# Mutating an antibody Fv against a DUF1858 protein

A tyrosine on a helix, with valine and methionine nearby, marks the site where an antibody Fv meets its target, a DUF1858 domain-containing protein from unclassified Bacillota. Every structure and binding outcome here is a computed prediction, with no experiment behind it.

Target: MNTISPEDTIYTICNAYPQVIDLLHDFGFTQIKQPMMIQTVGRYMTLKKGCEMRGFDYEELVRLLTSQGLSMEETI

Starting Fv: VH: EVKLQESGAELVKPGASVKLSCKASGYTFNNHFMDWVKQRPGQGLEWIGNIYPGLGFANYNEKFKNKATLTVDTSSSTAYMQLSSLTSDDSAVYYCARMAENTPDEEILIMEFWGQGTSVTVSS VL: DIVMTQSQKFMSTSVGDRVSITCKASQNIEDDLSWYQQKPGKSPKPLIYWASNRHTGVPDRFTGSRSGTDFTLTISNVQSEDLADYFCEQIFSSTPTFGAGTKLELK

Numbering runs sequentially along each chain. Binder residues are labelled heavy or light, and the tyrosine is target Y44. Each trial mutates the parent, the best design so far.

Trial 1. What does heavy N102P do in CDR-H3? Prediction: It is tolerated, and the parent stays. Proline rests against target M36 just as asparagine does, so restricting the backbone here brings no evident gain.

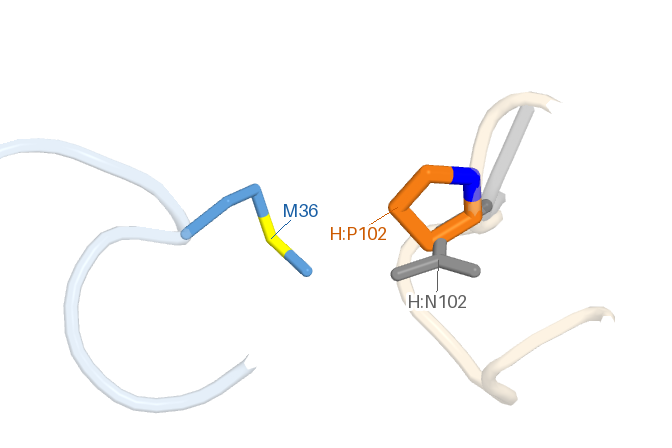
Heavy N102P beside target M36, with the old side chain gray, the new one orange and target residues blue. In every panel, a dashed line is a polar contact in that particular model; only those that persist from model to model count as bonds in the text.

Trial 2. How does heavy L109Y fare in the same loop? Prediction: Binding is about unchanged, so the mutation is not kept. Tyrosine preserves leucine's packing against target R43 and adds a hydrogen bond to Y44, without apparent benefit.

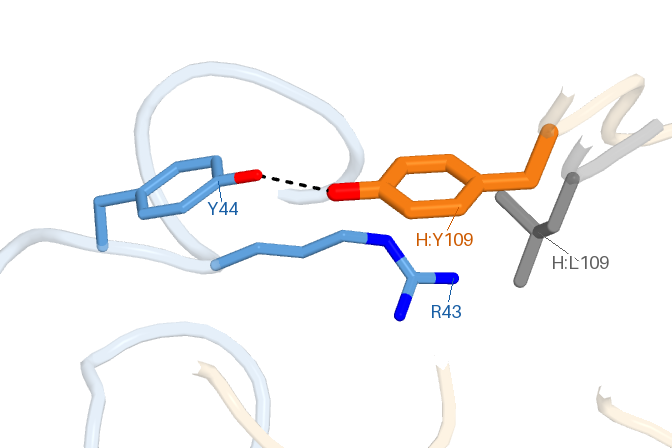
Heavy L109Y with target R43 and Y44.

Trial 3. What follows from heavy N50H+L55Y+N59V+N102P? Prediction: The variant is a poorer predicted binder. In the parent, heavy N50 hydrogen-bonds to target Y44, heavy N59 lies against it, and heavy L55 meets target V41. The variant cannot be placed reliably. Since heavy N102P alone is tolerated, suspicion falls on the CDR-H2 mutations.

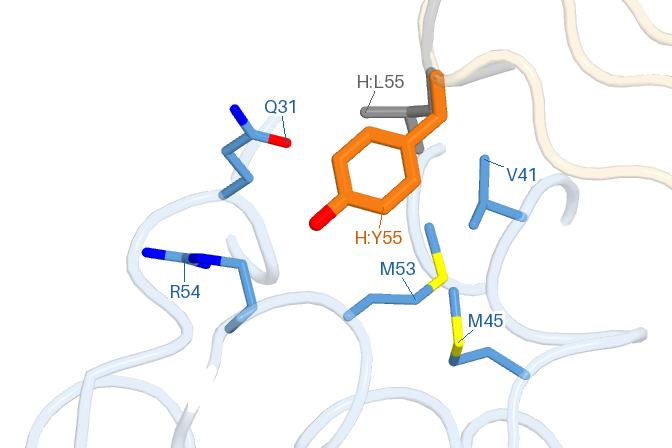
Heavy L55Y overlaid on the parent's pose, near target V41, M45 and M53.

Trial 4. How does CDR-L3 respond to light S94W? Prediction: The mutation is damaging. Serine grazes target Y44, while the tryptophan variant has no dependable pose. The large ring may not fit there.

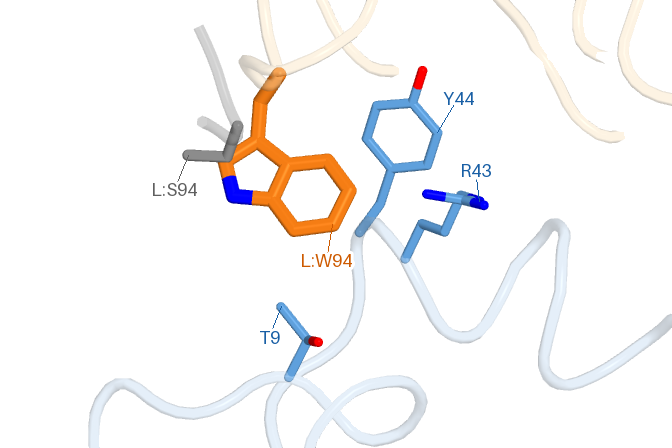
Light S94W with target T9, R43 and Y44.

Trial 5. Does heavy M99Q matter in CDR-H3? Prediction: It is tolerated but not adopted. Methionine has no stable target contact, whereas glutamine hydrogen-bonds to target Y44, and heavy P104 now meets target M36. The cost of taking an amide out of water may offset these gains.

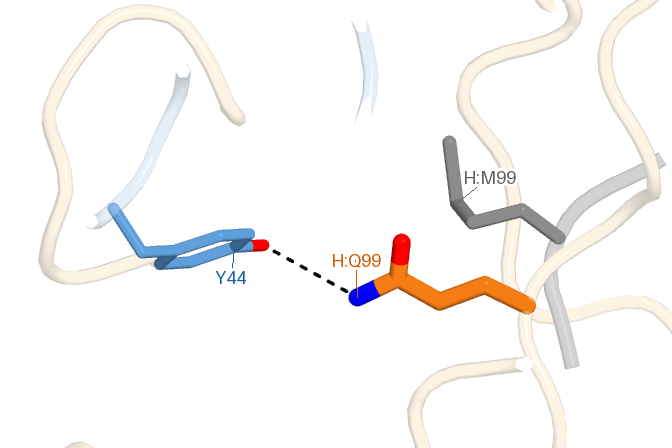
Heavy M99Q with target Y44.

Trial 6. What comes of heavy F33D+F57I+L109D + light I91E? Prediction: The combination is damaging. The parent's two phenylalanines cover target V41 and Y44, with heavy F57 also reaching target M45, K49 and M53. Heavy L109 and, faintly, light I91 touch target R43. The new pose is uncertain, but lost hydrophobic cover is a plausible cause.

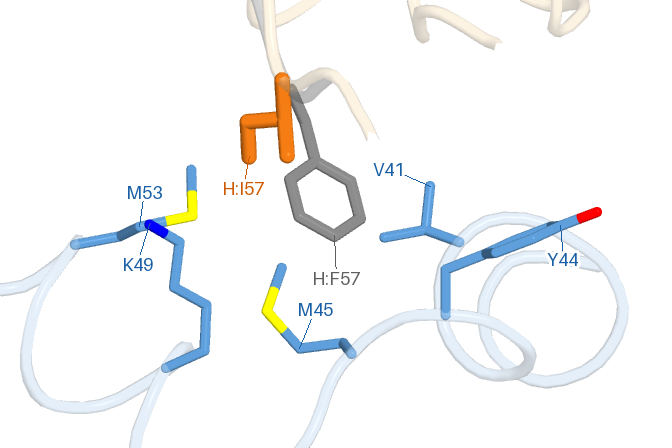
Heavy F57I overlaid on the parent's pose, with target V41, Y44, M45, K49 and M53.

Trial 7. How does CDR-H3 take heavy E101P+D105E+L109E+I110D? Prediction: A poorer predicted binder results. Of the original four, only heavy L109 steadily contacts the target, at R43. No reliable pose emerges; exchanging two hydrophobic residues for acids while adding proline may disturb the loop.

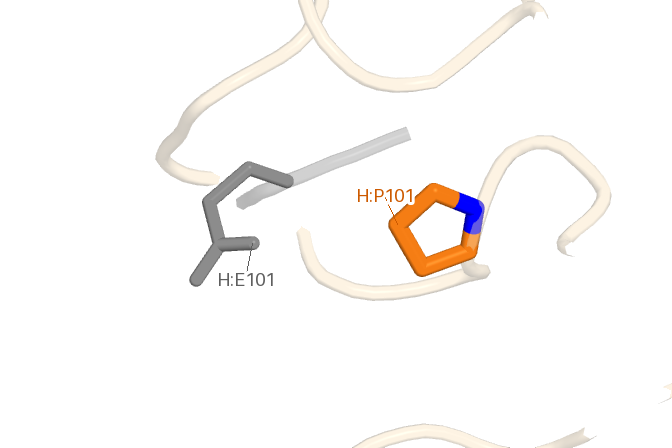
Heavy E101P overlaid on the parent's pose, with no target residue close enough to draw.

Trial 8. What is the effect of heavy G56D+N102P + light D32W+P96H? Prediction: The set is advantageous and becomes the parent. Two previously unengaged positions join the interface: light W32 lies against target Y11 and R43, and light H96 both packs against and hydrogen-bonds to target Y44. Heavy P102 adds target T40 to the existing M36 contact, heavy P104 also reaches M36, and heavy position 56 still has no stable contact. Heavy N50 loses its bond to target Y44, and heavy E107 leaves target Q39. Tryptophan offers a broad face to arginine, and histidine is a polar, aromatic partner for tyrosine, but no single mutation can be credited.

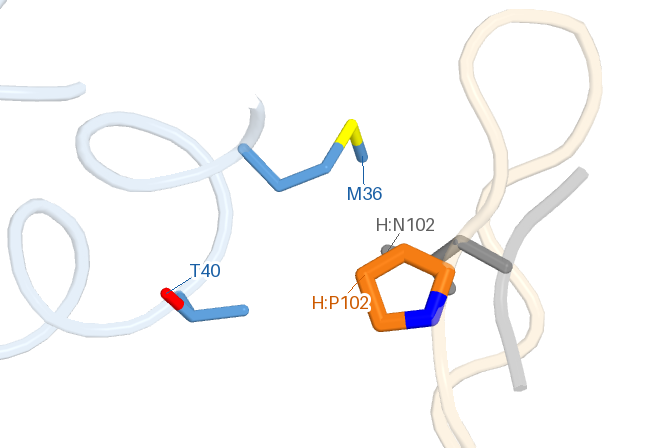
Heavy N102P with target M36 and T40.

Trial 9. What does heavy L55I change in CDR-H2? Prediction: The swap is tolerated, and leucine stays. Packing against target V41 gives way to glancing contacts with V41, M45 and M53, while light W32 loses target Y11. Either aliphatic shape seems acceptable.

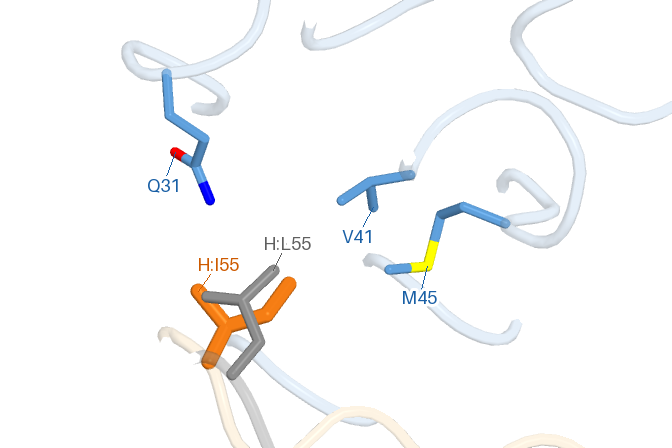
Heavy L55I with target Q31, V41 and M45.

Trial 10. How does heavy L109Y fare in the present parent? Prediction: It makes a better predicted binder and is carried forward. Like leucine, tyrosine lies against target R43, but it also hydrogen-bonds to the backbone of Q39. The pose shifts, and heavy E107 loses a hydrogen bond to target Y11. Because the same mutation is neutral in trial 2, its value appears to depend on the changes from trial 8.

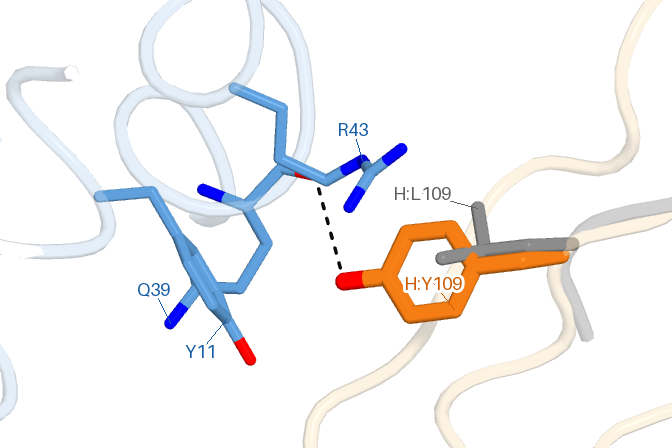
Heavy L109Y with target Y11, Q39 and R43.

Trial 11. What happens with light S94P? Prediction: The mutation is damaging. Serine sits against target Y44 in this parent, whereas proline contacts M36 and T40 instead. Its rigid ring may be incompatible with the loop's fit beside Y44.

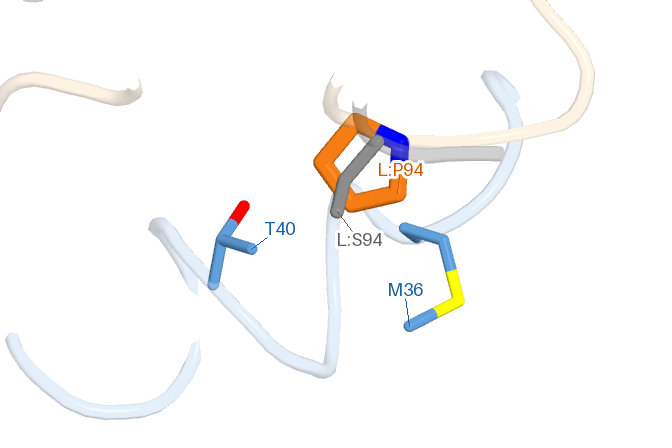
Light S94P with target M36 and T40, the parent overlaid on the new pose.

Trial 12. Does reversing a CDR-H3 charge with heavy E101K matter? Prediction: It is advantageous, giving a new parent. Neither glutamate nor lysine steadily touches the target, so direct contacts do not explain the result. The pose shifts and heavy E107 comes against target M36, suggesting an indirect effect.

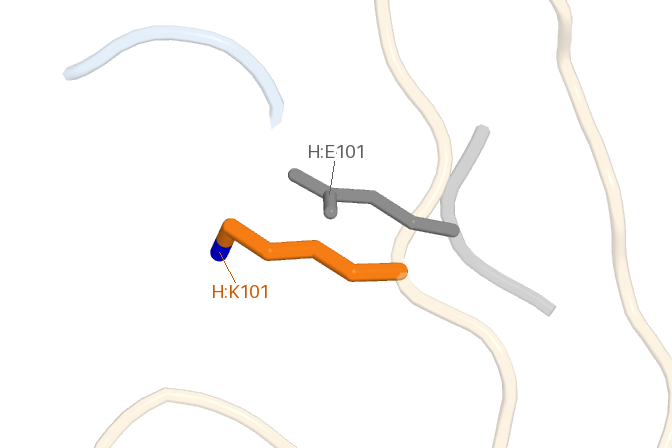
Heavy E101K, with no target residue close enough to draw.

Trial 13. What does light S94G do? Prediction: The glycine variant is a poorer predicted binder. Serine's packing against target Y44 dwindles to a faint touch. Removing the side chain may leave a gap or loosen the loop.

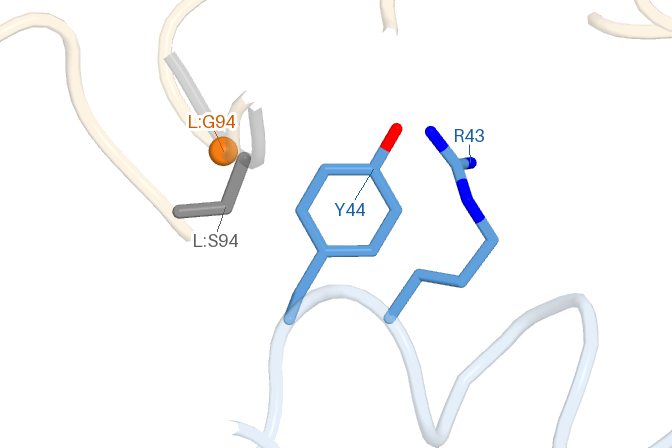
Light S94G with target R43 and Y44.

Trial 14. How does heavy L55I + light I91L+S94D+H96N compare with the parent? Prediction: It is severely damaging. Much persists: heavy I55 meets target V41, light L91 keeps the backbone hydrogen bond to target R43, and light D94 lies against target Y44. Light N96 retains histidine's bond to Y44 but loses its packing. Heavy P102 and E107 leave target M36, although heavy W47 and Y109 gain contacts with target Y44 and R43, respectively. Lost packing or a partly buried acid could be responsible, but the effects cannot be separated.

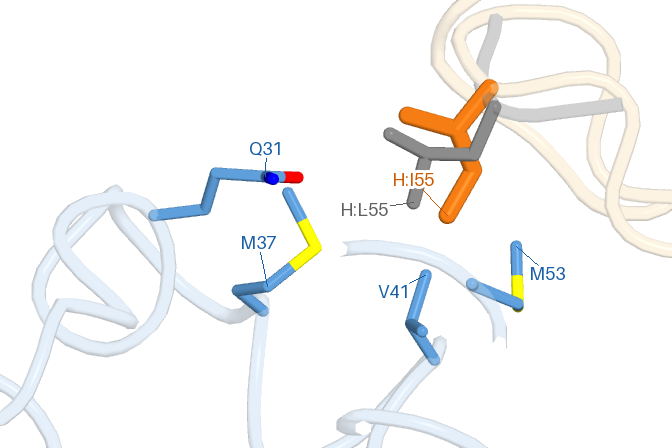
Heavy L55I with target Q31, M37, V41 and M53.

Trial 15. What does the added hydroxyl of heavy F33Y do in CDR-H1? Prediction: It is damaging. The ring still covers target V41 and Y44, now touches T40, and its hydroxyl bonds to the backbone of T40 and V41. Heavy N50 and P102 gain contacts with target Y44 and Q39, respectively, while heavy E107 trades target M36 for a hydrogen bond to Y11. The added contacts do not explain the decline; burying the hydroxyl may cost more than it returns.

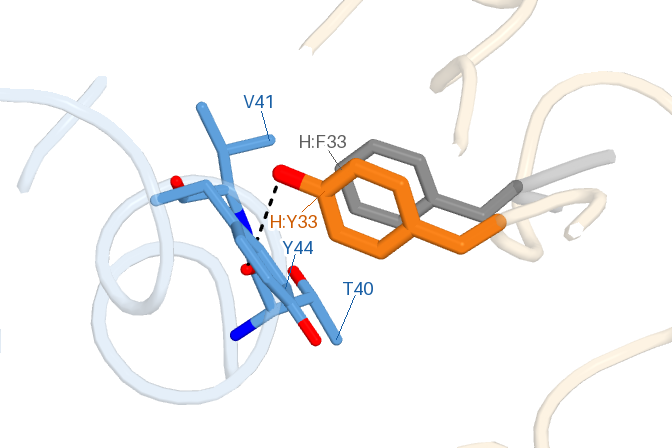
Heavy F33Y with target T40, V41 and Y44.

Trial 16. What results from heavy P104E? Prediction: The variant is a comparable predicted binder, and the parent stays. Glutamate only brushes target M36, where proline packs, and heavy P102 and E107 also lose that methionine. These contacts seem dispensable here.

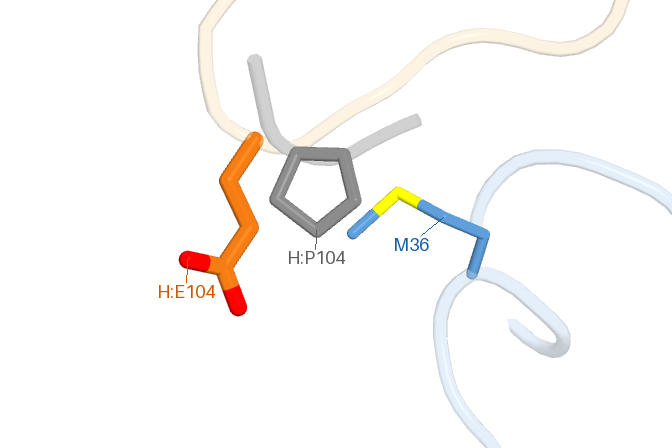
Heavy P104E with target M36.

Trial 17. How does heavy P102N+T103S+P104L+Y109A fare? Prediction: It is a far poorer predicted binder. Heavy position 102 loses target M36 and T40, and heavy position 104 now only grazes M36. The faint contacts of heavy T103 with target M36, and heavy Y109 with target M36 and Q39, vanish. Given trial 16, altered loop shape may matter more than losing M36 alone.

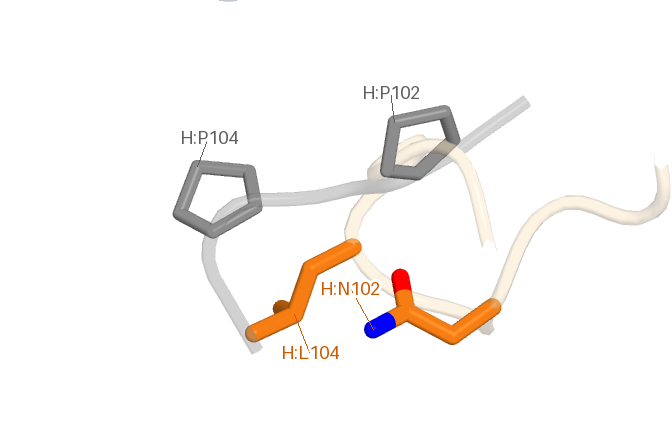
Heavy P102N+P104L, the parent overlaid on the new pose, with no target residue close enough to draw.

Trial 18. What follows from heavy Y52T+N59R + light I91T+S94Y? Prediction: The set is strongly damaging. In the parent, heavy Y52 meets target V41, heavy N59 and light S94 touch target Y44, and the light I91 backbone bonds to target R43. The variant has no trustworthy pose; crowding Y44 while uncovering V41 is one possible explanation.

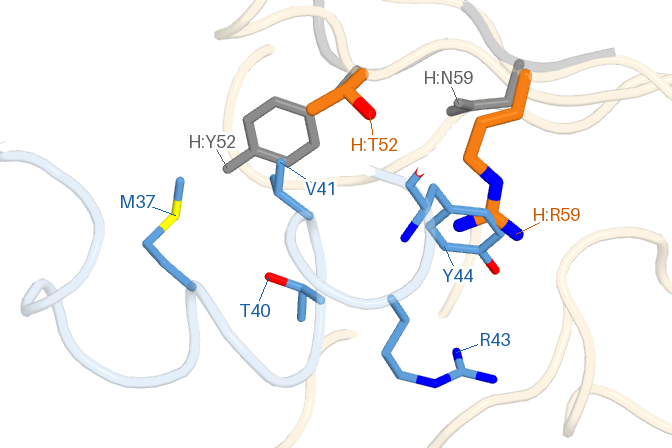
Heavy Y52T+N59R overlaid on the parent's pose, near target V41, R43 and Y44.

The best design comes from trial 12 and is a far better predicted binder than the start, with a confidently modelled interface. It carries heavy G56D+E101K+N102P+L109Y + light D32W+P96H.

Final Fv: VH: EVKLQESGAELVKPGASVKLSCKASGYTFNNHFMDWVKQRPGQGLEWIGNIYPGLDFANYNEKFKNKATLTVDTSSSTAYMQLSSLTSDDSAVYYCARMAKPTPDEEIYIMEFWGQGTSVTVSS VL: DIVMTQSQKFMSTSVGDRVSITCKASQNIEDWLSWYQQKPGKSPKPLIYWASNRHTGVPDRFTGSRSGTDFTLTISNVQSEDLADYFCEQIFSSTHTFGAGTKLELK

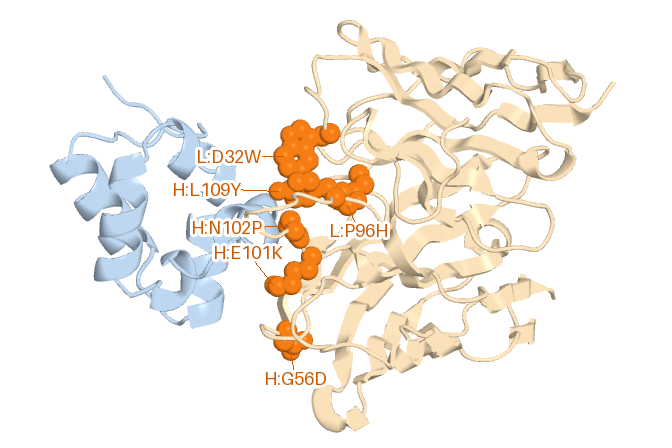
The final complex, with the target pale blue, the binder pale orange and side chains that differ from the start as orange spheres.

The predictions favor hydrophobic cover over target V41 and Y44: phenylalanines at heavy 33 and 57 span both, while tyrosine at heavy 52 and leucine or isoleucine at heavy 55 meet V41. Around Y44, they favor polar residues of modest size, namely heavy N59, light S94 and light H96. Target R43 takes the aromatic face of light W32 and a backbone hydrogen bond from light I91. In heavy CDR-H3, the preferred design places proline at 102 against target M36 and T40, with lysine at 101 and tyrosine at 109 helping despite little direct contact in the final model.

The predictions disfavor tryptophan, proline or glycine at light 94, tyrosine at heavy 33, and combinations that replace hydrophobic interface residues with acids. An extra hydrogen bond alone is no assurance of better predicted binding.